# Shaping a nanobody against 2-aminomuconate deaminase

The target, a bacterial 2-aminomuconate deaminase: MSRRLISSGSPFEKVAGYSRAVVDGDFCFVAGTTGYDPVTKVLPEDVAEQTRNCFKVIASALKDGGFEMADLVRATYYVTDANDFDAVFKVCGETLGDIRPAATILAVSALYKPEMKVEIEVTARRRTA

The starting nanobody: QVQLVESGGGLVQAGGSLRLSCAASGITLSDLAVGWYRQAPGKERELVAGIFGGGILKYYADSVKGRFTISRDNAKNTVYLQMNSLKPEDTAVYYCAAYLDPDWPSGYWGQGTQVTVSS

This is the structural model for those sequences.
Amino acid sequence: MSRRLISSGSPFEKVAGYSRAVVDGDFCFVAGTTGYDPVTKVLPEDVAEQTRNCFKVIASALKDGGFEMADLVRATYYVTDANDFDAVFKVCGETLGDIRPAATILAVSALYKPEMKVEIEVTARRRTA
Amino acid sequence: QVQLVESGGGLVQAGGSLRLSCAASGITLSDLAVGWYRQAPGKERELVAGIFGGGILKYYADSVKGRFTISRDNAKNTVYLQMNSLKPEDTAVYYCAAYLDPDWPSGYWGQGTQVTVSS
């Protein structure tokens, strides 16, 4: 199996040296994803809405790579305010409750923009027969 | 409504020049990363040039470096691609795209303009 790069079409990918996702063998590594609405391109103020948007974008990147949310095995949640952990976890429970990837949540001092309250990175693995 | 409109394509002899324009309405390009892409029949779309960070940072693909120049006119809300020393291999549909930052899941795209370079 060869390595395949999944692109968002962004010119930033070439300049900063990254991909939307990387498929390598049985794995899909999805880049850190922040909470822009994929249709309106608006970043909502509410962290729960940002978290829902992260999962929408992640699901799309997985599909482009030939994977699905049920294939998730690892998730890391970067949050800028520890008081937001429970709101993020509530959305995670609603979205991933039947999938239950190995997960980490932590507070960080900043993300790329101050309006970004959560960033999610995930890894998927093809399920074996 | 956000709209990007490419213009300036056409038929040109090898060695000639064209200037492509990407004019925007409904959004201000001066704060965005803008890329010029091209797609030849049967090929994947590729980024050929990009302009970032108020125009300070520019990117060129190796295949066009030294021949193509990207620039921006903020008063006209327009990004240009000056294409010199054109080769038949430059024949493609050229698209502009605009992205606010690395985390936008998709950008705004124009409809494209055809460039044909005859030998």

One side of the target site offers exposed backbone at Ser8 and Gly9, beside a largely hydrophobic helical patch of Pro11, Phe12, Lys14 and Val15. The other consists of loops bearing Tyr18, Thr34, Tyr36, Lys41, Tyr112 and Lys113. The binder's CDR3 loop spans both, while CDR1, CDR2 and the framework help cover the helix.

Numbering is sequential along each chain, without an antibody scheme. All structures and binding effects here are computed, so experiments might show something different. Each candidate is built on and compared with the incumbent, the best design so far.

## The helical patch and the flanks of CDR3

Problem: With Gly35Ser, Phe52Tyr, Tyr99Arg and Gly107Asp, does the binder become less sticky toward the target?

Solution: Yes, it is predicted to be far less sticky. In the incumbent, binder Tyr99 hydrogen-bonds to the target backbone at Ser8 and Gly9 and lies along Gly9 through Phe12. Arginine may suit that uncharged surface poorly, but four substitutions and no reliable pose leave the cause open.

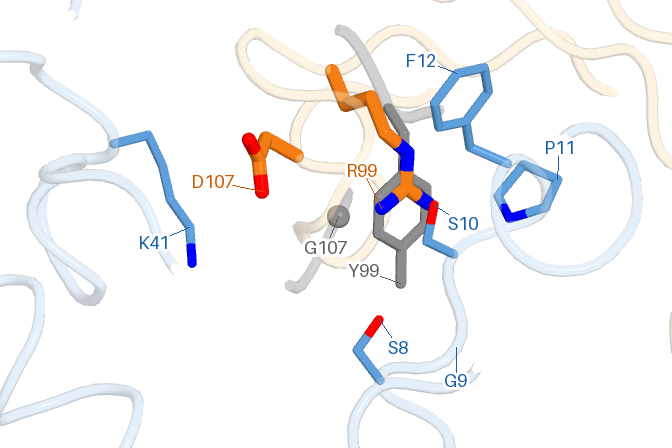
Tyr99Arg and Gly107Asp by target Ser8 through Phe12 and Lys41, with old side chains gray, new ones orange and target residues blue. Dashes in these pictures mark polar contacts in a single prediction; the description keeps to bonds found in a majority of the models.

Problem: What verdict would you give Leu100Val with Ser106Gln?

Solution: Unfavourable; predicted binding goes down. Binder Leu100 only grazes the target, while Ser106 hydrogen-bonds to target Lys41. The longer glutamine might disturb that bond, though the new complex is too uncertain to tell.

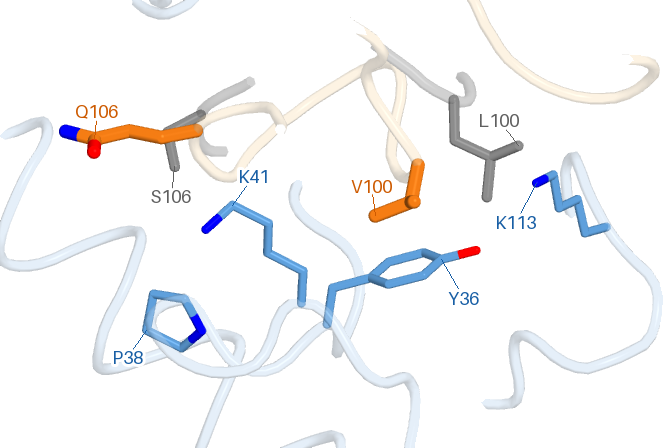
Leu100Val and Ser106Gln with target Tyr36, Pro38, Lys41 and Lys113.

Problem: Do Tyr99Gln and Gly107Asp push affinity up or down?

Solution: Down, in the prediction, and no dependable pose emerges. Glutamine can hydrogen-bond but lacks the ring that binder Tyr99 sets against target Pro11 and Phe12. Replacing the flexible Gly107 could also strain CDR3.

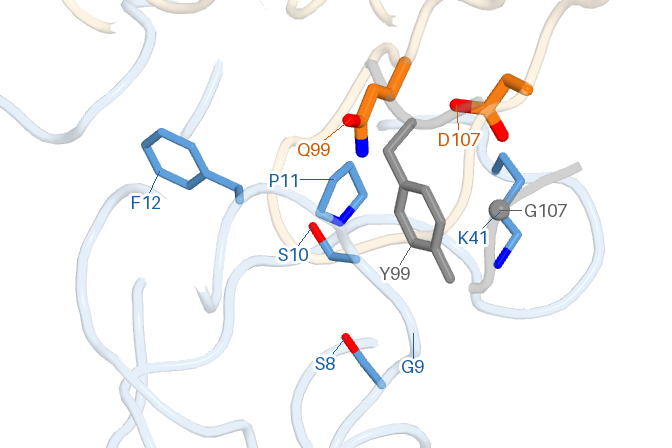
Tyr99Gln and Gly107Asp with target Ser8 through Phe12 and Lys41.

Problem: What is the expected affinity change for Phe52Leu, Tyr99Arg, Ser106Thr and Gly107Pro?

Solution: A decrease is expected. The binder again gives up the Tyr99 ring, while proline restricts the backbone at 107. Either could matter, but the new contacts cannot be assigned.

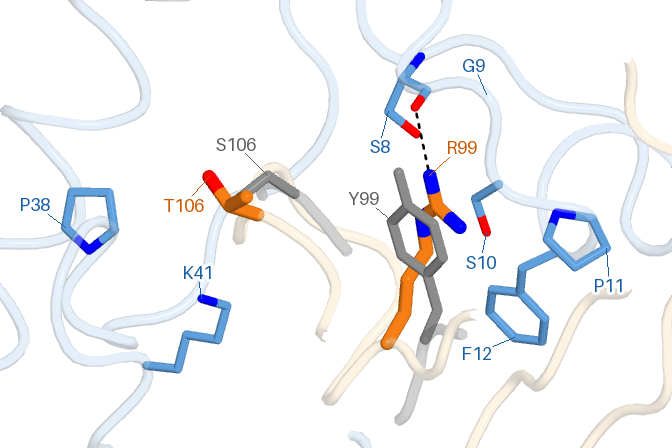
Tyr99Arg and Ser106Thr with target Ser8 through Phe12, Pro38 and Lys41.

Problem: Do Phe52Tyr and Tyr59Leu make the binder less sticky?

Solution: Yes, far less sticky, as modelled. In CDR2, Phe52 covers target Pro11, Phe12 and Val15, and Tyr59 rests against target Lys14. Burying a hydroxyl or removing the ring beside the lysine could be costly, though there is no trustworthy pose to check.

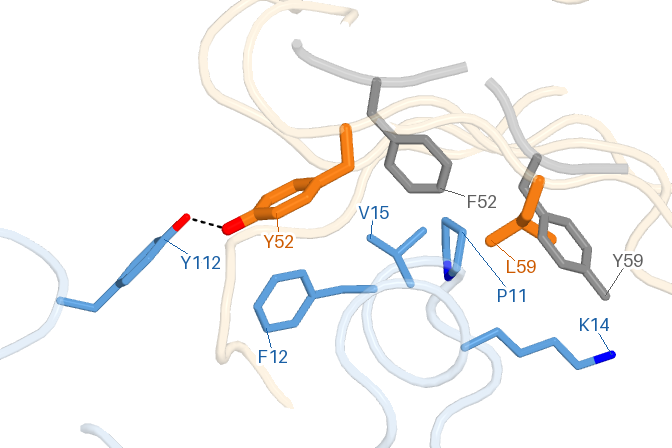
Phe52Tyr and Tyr59Leu with target Pro11, Phe12, Lys14 and Val15.

Problem: What is your verdict on Phe52Leu with Asp101Ser?

Solution: Favourable; predicted binding goes up, and both substitutions enter the incumbent. Binder Leu52 keeps target Phe12 and Val15. Ser101 still touches target Tyr36, but gives up aspartate's hydrogen bond to it and the salt bridge to target Lys113. Meanwhile, binder Asp103 gains hydrogen bonds with target Arg20 and Thr34. CDR3 may settle in a way that repays the losses, though neither substitution can be credited alone.

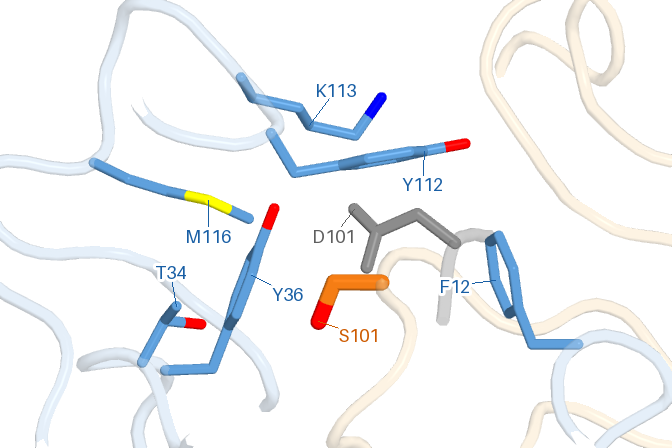
Asp101Ser with target Thr34, Tyr36, Tyr112 and Lys113.

Problem: Which way do Leu57Val, Tyr99Leu, Pro105Asn and Tyr108His push affinity?

Solution: Sharply down, by prediction, with no settled pose. Three contacting side chains shrink together: Leu57 against target Val15, Tyr108 against target Lys41, and Tyr99 against the helix. Leucine also lacks the hydroxyl to bond with target Ser8, so several losses may add up.

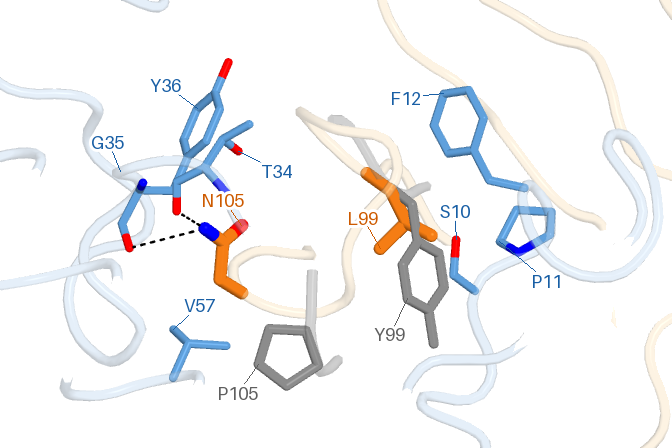
Tyr99Leu and Pro105Asn with target Pro11, Phe12, Tyr36 and Val57.

## The aromatic cluster around the CDR3 tip

Problem: What affinity change would you expect from Pro102Met and Ser106Gln?

Solution: A computed decrease. Binder Pro102 nestles among target Phe12, Tyr18 and Tyr112, with a backbone hydrogen bond to Tyr18. Methionine keeps all but Tyr112, and position 106 stays peripheral. The backbones of binder Asp103 and Trp104 lose their bonds to target Arg20 and Ser8, suggesting that proline helps shape the loop.

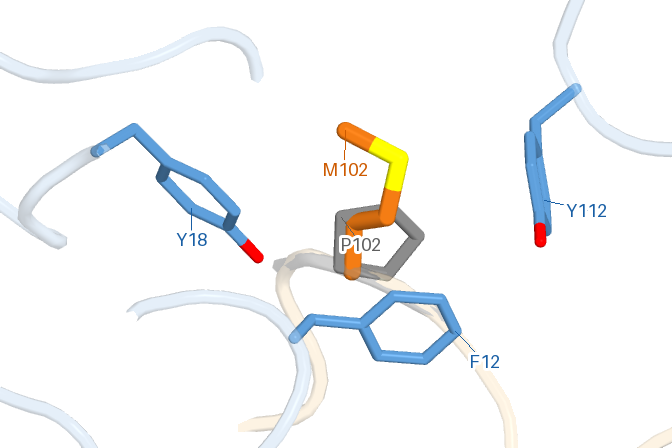
Pro102Met with target Phe12, Tyr18 and Tyr112.

Problem: Is the binder less sticky with Ala33Thr, Leu52Phe, Ser101Asn and Pro102Ile?

Solution: Yes, much less, according to the prediction. Binder positions 33, 52 and 102 all touch target Phe12, and all grow larger. Crowding is plausible, but the binder cannot be placed reliably enough to show it.

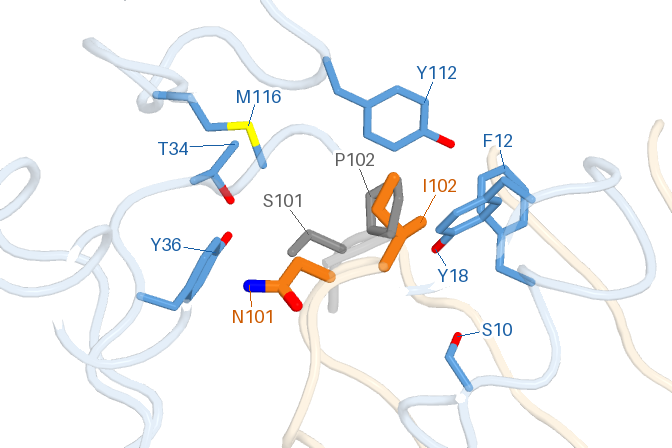
Pro102Ile and Ser101Asn with target Phe12, Tyr18, Tyr36 and Tyr112.

Problem: How would you judge Val34Ile, Pro102Trp and Ser106Thr?

Solution: Unfavourable; modelled binding falls. Tryptophan retains proline's partners and also reaches target Gly32, while binder positions 34 and 106 remain marginal. The contacts do not explain the decline, a reminder that touching more of the target need not help.

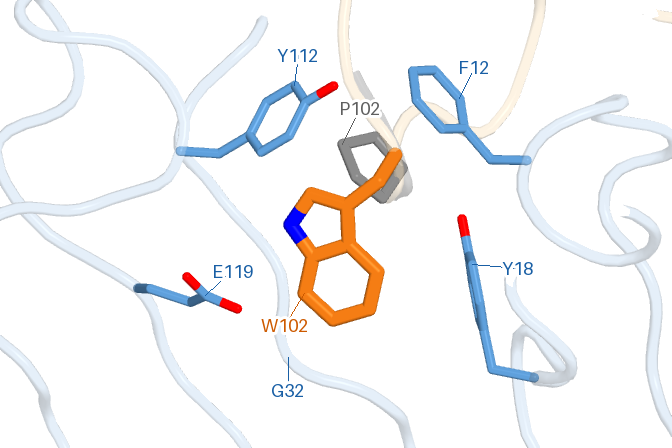
Pro102Trp with target Phe12, Tyr18, Gly32 and Tyr112.

Problem: Do Leu29Phe, Gly54Arg, Lys58Thr and Pro102Ile move affinity up or down?

Solution: Down, as computed. The first three positions have little or no target contact before or after. Ile102 loses its packing against target Tyr18 but keeps the backbone bond, and the binder's backbone bonds to target Arg20 and Ser8 disappear. Altered loop shape is again a possible cause.

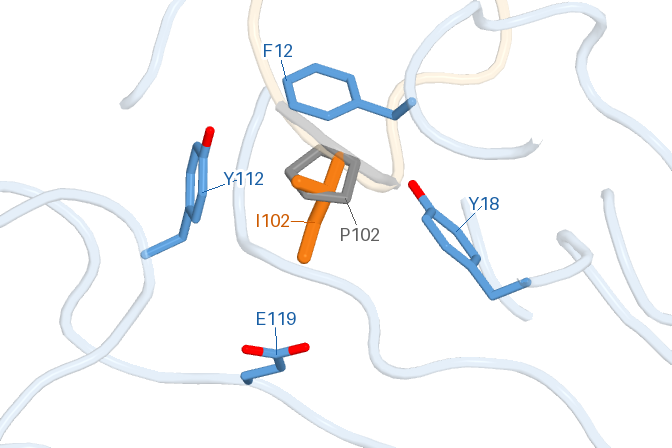
Pro102Ile with target Phe12, Tyr18, Tyr112 and Glu119.

## The target loops around Thr34 and Tyr112

Problem: What should happen to affinity with Asp31Thr, Pro102Ile, Trp104Ala and Ser106Thr?

Solution: A decrease is predicted. Here Ile102 keeps proline's contacts. However, binder position 31 loses its backbone bond to target Lys113, and Ala104 gives up both packing against target Tyr36 and Lys41 and the bond to Ser8. New contacts from binder Leu100 and Pro105 apparently do not compensate.

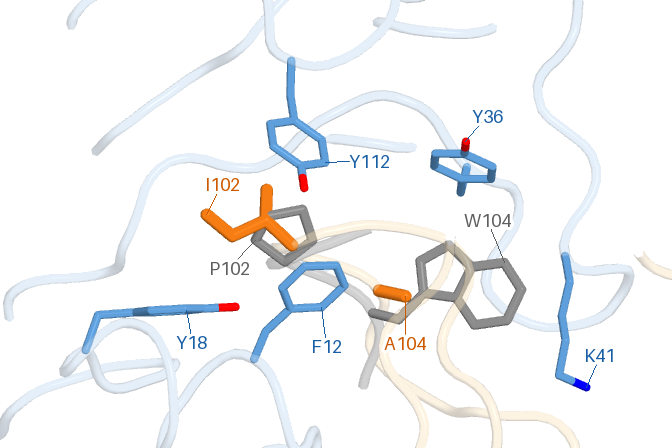
Pro102Ile and Trp104Ala with target Phe12, Tyr18, Tyr36, Lys41 and Tyr112.

Problem: With Asp103Gly, Trp104Ser and Ser106Thr, does the binder become less sticky?

Solution: No, it is predicted to be far stickier, and all three are carried forward. Gly103 hydrogen-bonds to target Thr34 through its own backbone, where aspartate used its side chain. Ser104 still touches target Tyr36, and Thr106 remains peripheral. Binder Leu100 gains contacts with target Lys41 and Lys113, and Ser101 with target Tyr112. A slimmer tip, with Pro102 intact, may seat more comfortably, though the gain belongs to the whole set.

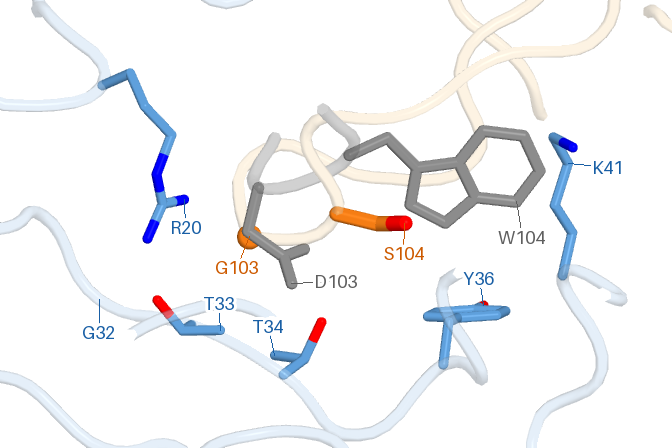
Asp103Gly and Trp104Ser with target Arg20, Thr34, Tyr36 and Lys41.

Problem: What verdict would you give Leu32Tyr, Val34Ile, Gly53Asp and Leu100Pro?

Solution: Favourable; computed binding rises, and all four join the incumbent. Where Gly53 had no lasting contact, aspartate touches and hydrogen-bonds to target Tyr112. Pro100 lets go of target Lys41 but keeps Tyr36 and the backbone bond to Lys113. Binder Tyr32 and Ile34 make little or no contact. The new bond and a stiffer CDR3 are plausible contributors, neither tested alone.

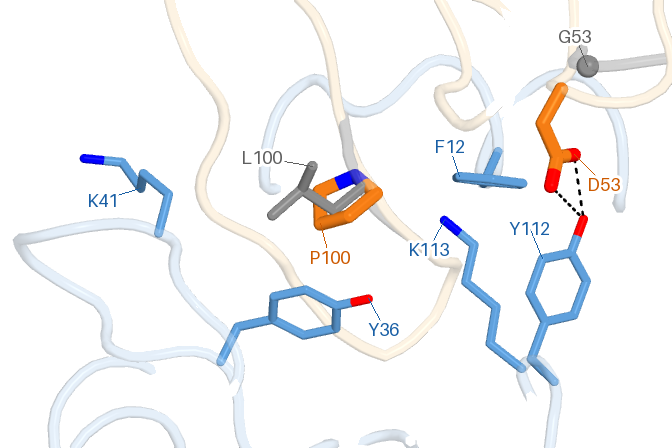
Leu100Pro and Gly53Asp with target Tyr36, Lys41, Tyr112 and Lys113.

## CDR1 against the helix

Problem: Do Ala33Glu, Gly35Leu and Gly107Tyr push affinity up or down?

Solution: Far down, the prediction says, so the incumbent stays. Binder Ala33 sits against target Pro11 and Phe12, while the glycines brush target Pro11 and Lys41. Added bulk, and a charge facing a hydrophobic patch, probably fit badly, although no credible pose is available to confirm this.

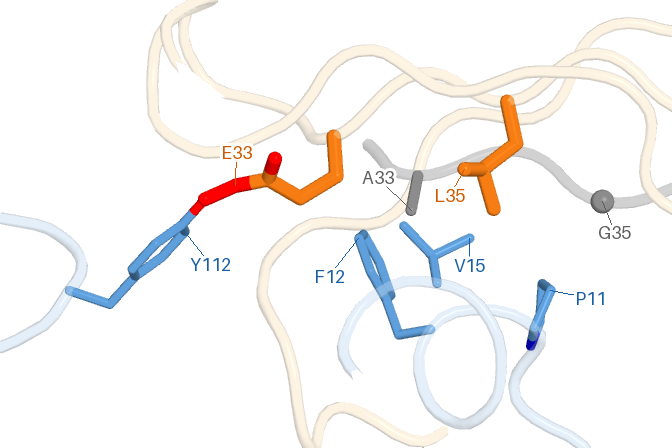
Ala33Glu and Gly35Leu with target Pro11, Phe12, Val15 and Tyr112.

## What this target wants

The best design carries Leu32Tyr, Val34Ile, Phe52Leu, Gly53Asp, Leu100Pro, Asp101Ser, Asp103Gly, Trp104Ser and Ser106Thr. It is predicted to bind far better than the starting nanobody, with a confidently modelled interface.

Its sequence: QVQLVESGGGLVQAGGSLRLSCAASGITLSDYAIGWYRQAPGKERELVAGILDGGILKYYADSVKGRFTISRDNAKNTVYLQMNSLKPEDTAVYYCAAYPSPGSPTGYWGQGTQVTVSS

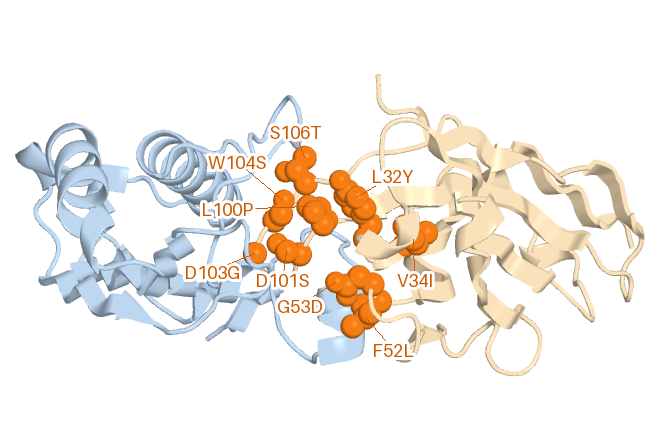
The whole final complex, with the target pale blue, the binder pale orange and side chains that differ from the start as orange spheres.

The predictions favor a close hydrophobic fit over the target's helix: a small Ala33, aliphatic Leu52 and Leu57, and Leu47 and Tyr59 against target Lys14. Binder Tyr37 and Tyr99 add hydrogen bonds to the neighbouring target backbone, and Tyr99 also supplies a broad ring for packing.

Across the target's loops, they favor a compact CDR3, with Pro102 in the aromatic cluster, small Ser101 and Gly103 bonding to target Thr34, and Pro100 and Ser104 against target Tyr36. Binder Asp53 offers target Tyr112 a hydrogen-bond partner.

They argue against replacing binder Tyr99 or Pro102, putting tyrosine at 52, or enlarging positions 33 and 35. Every candidate doing so falls behind, although always with other substitutions alongside.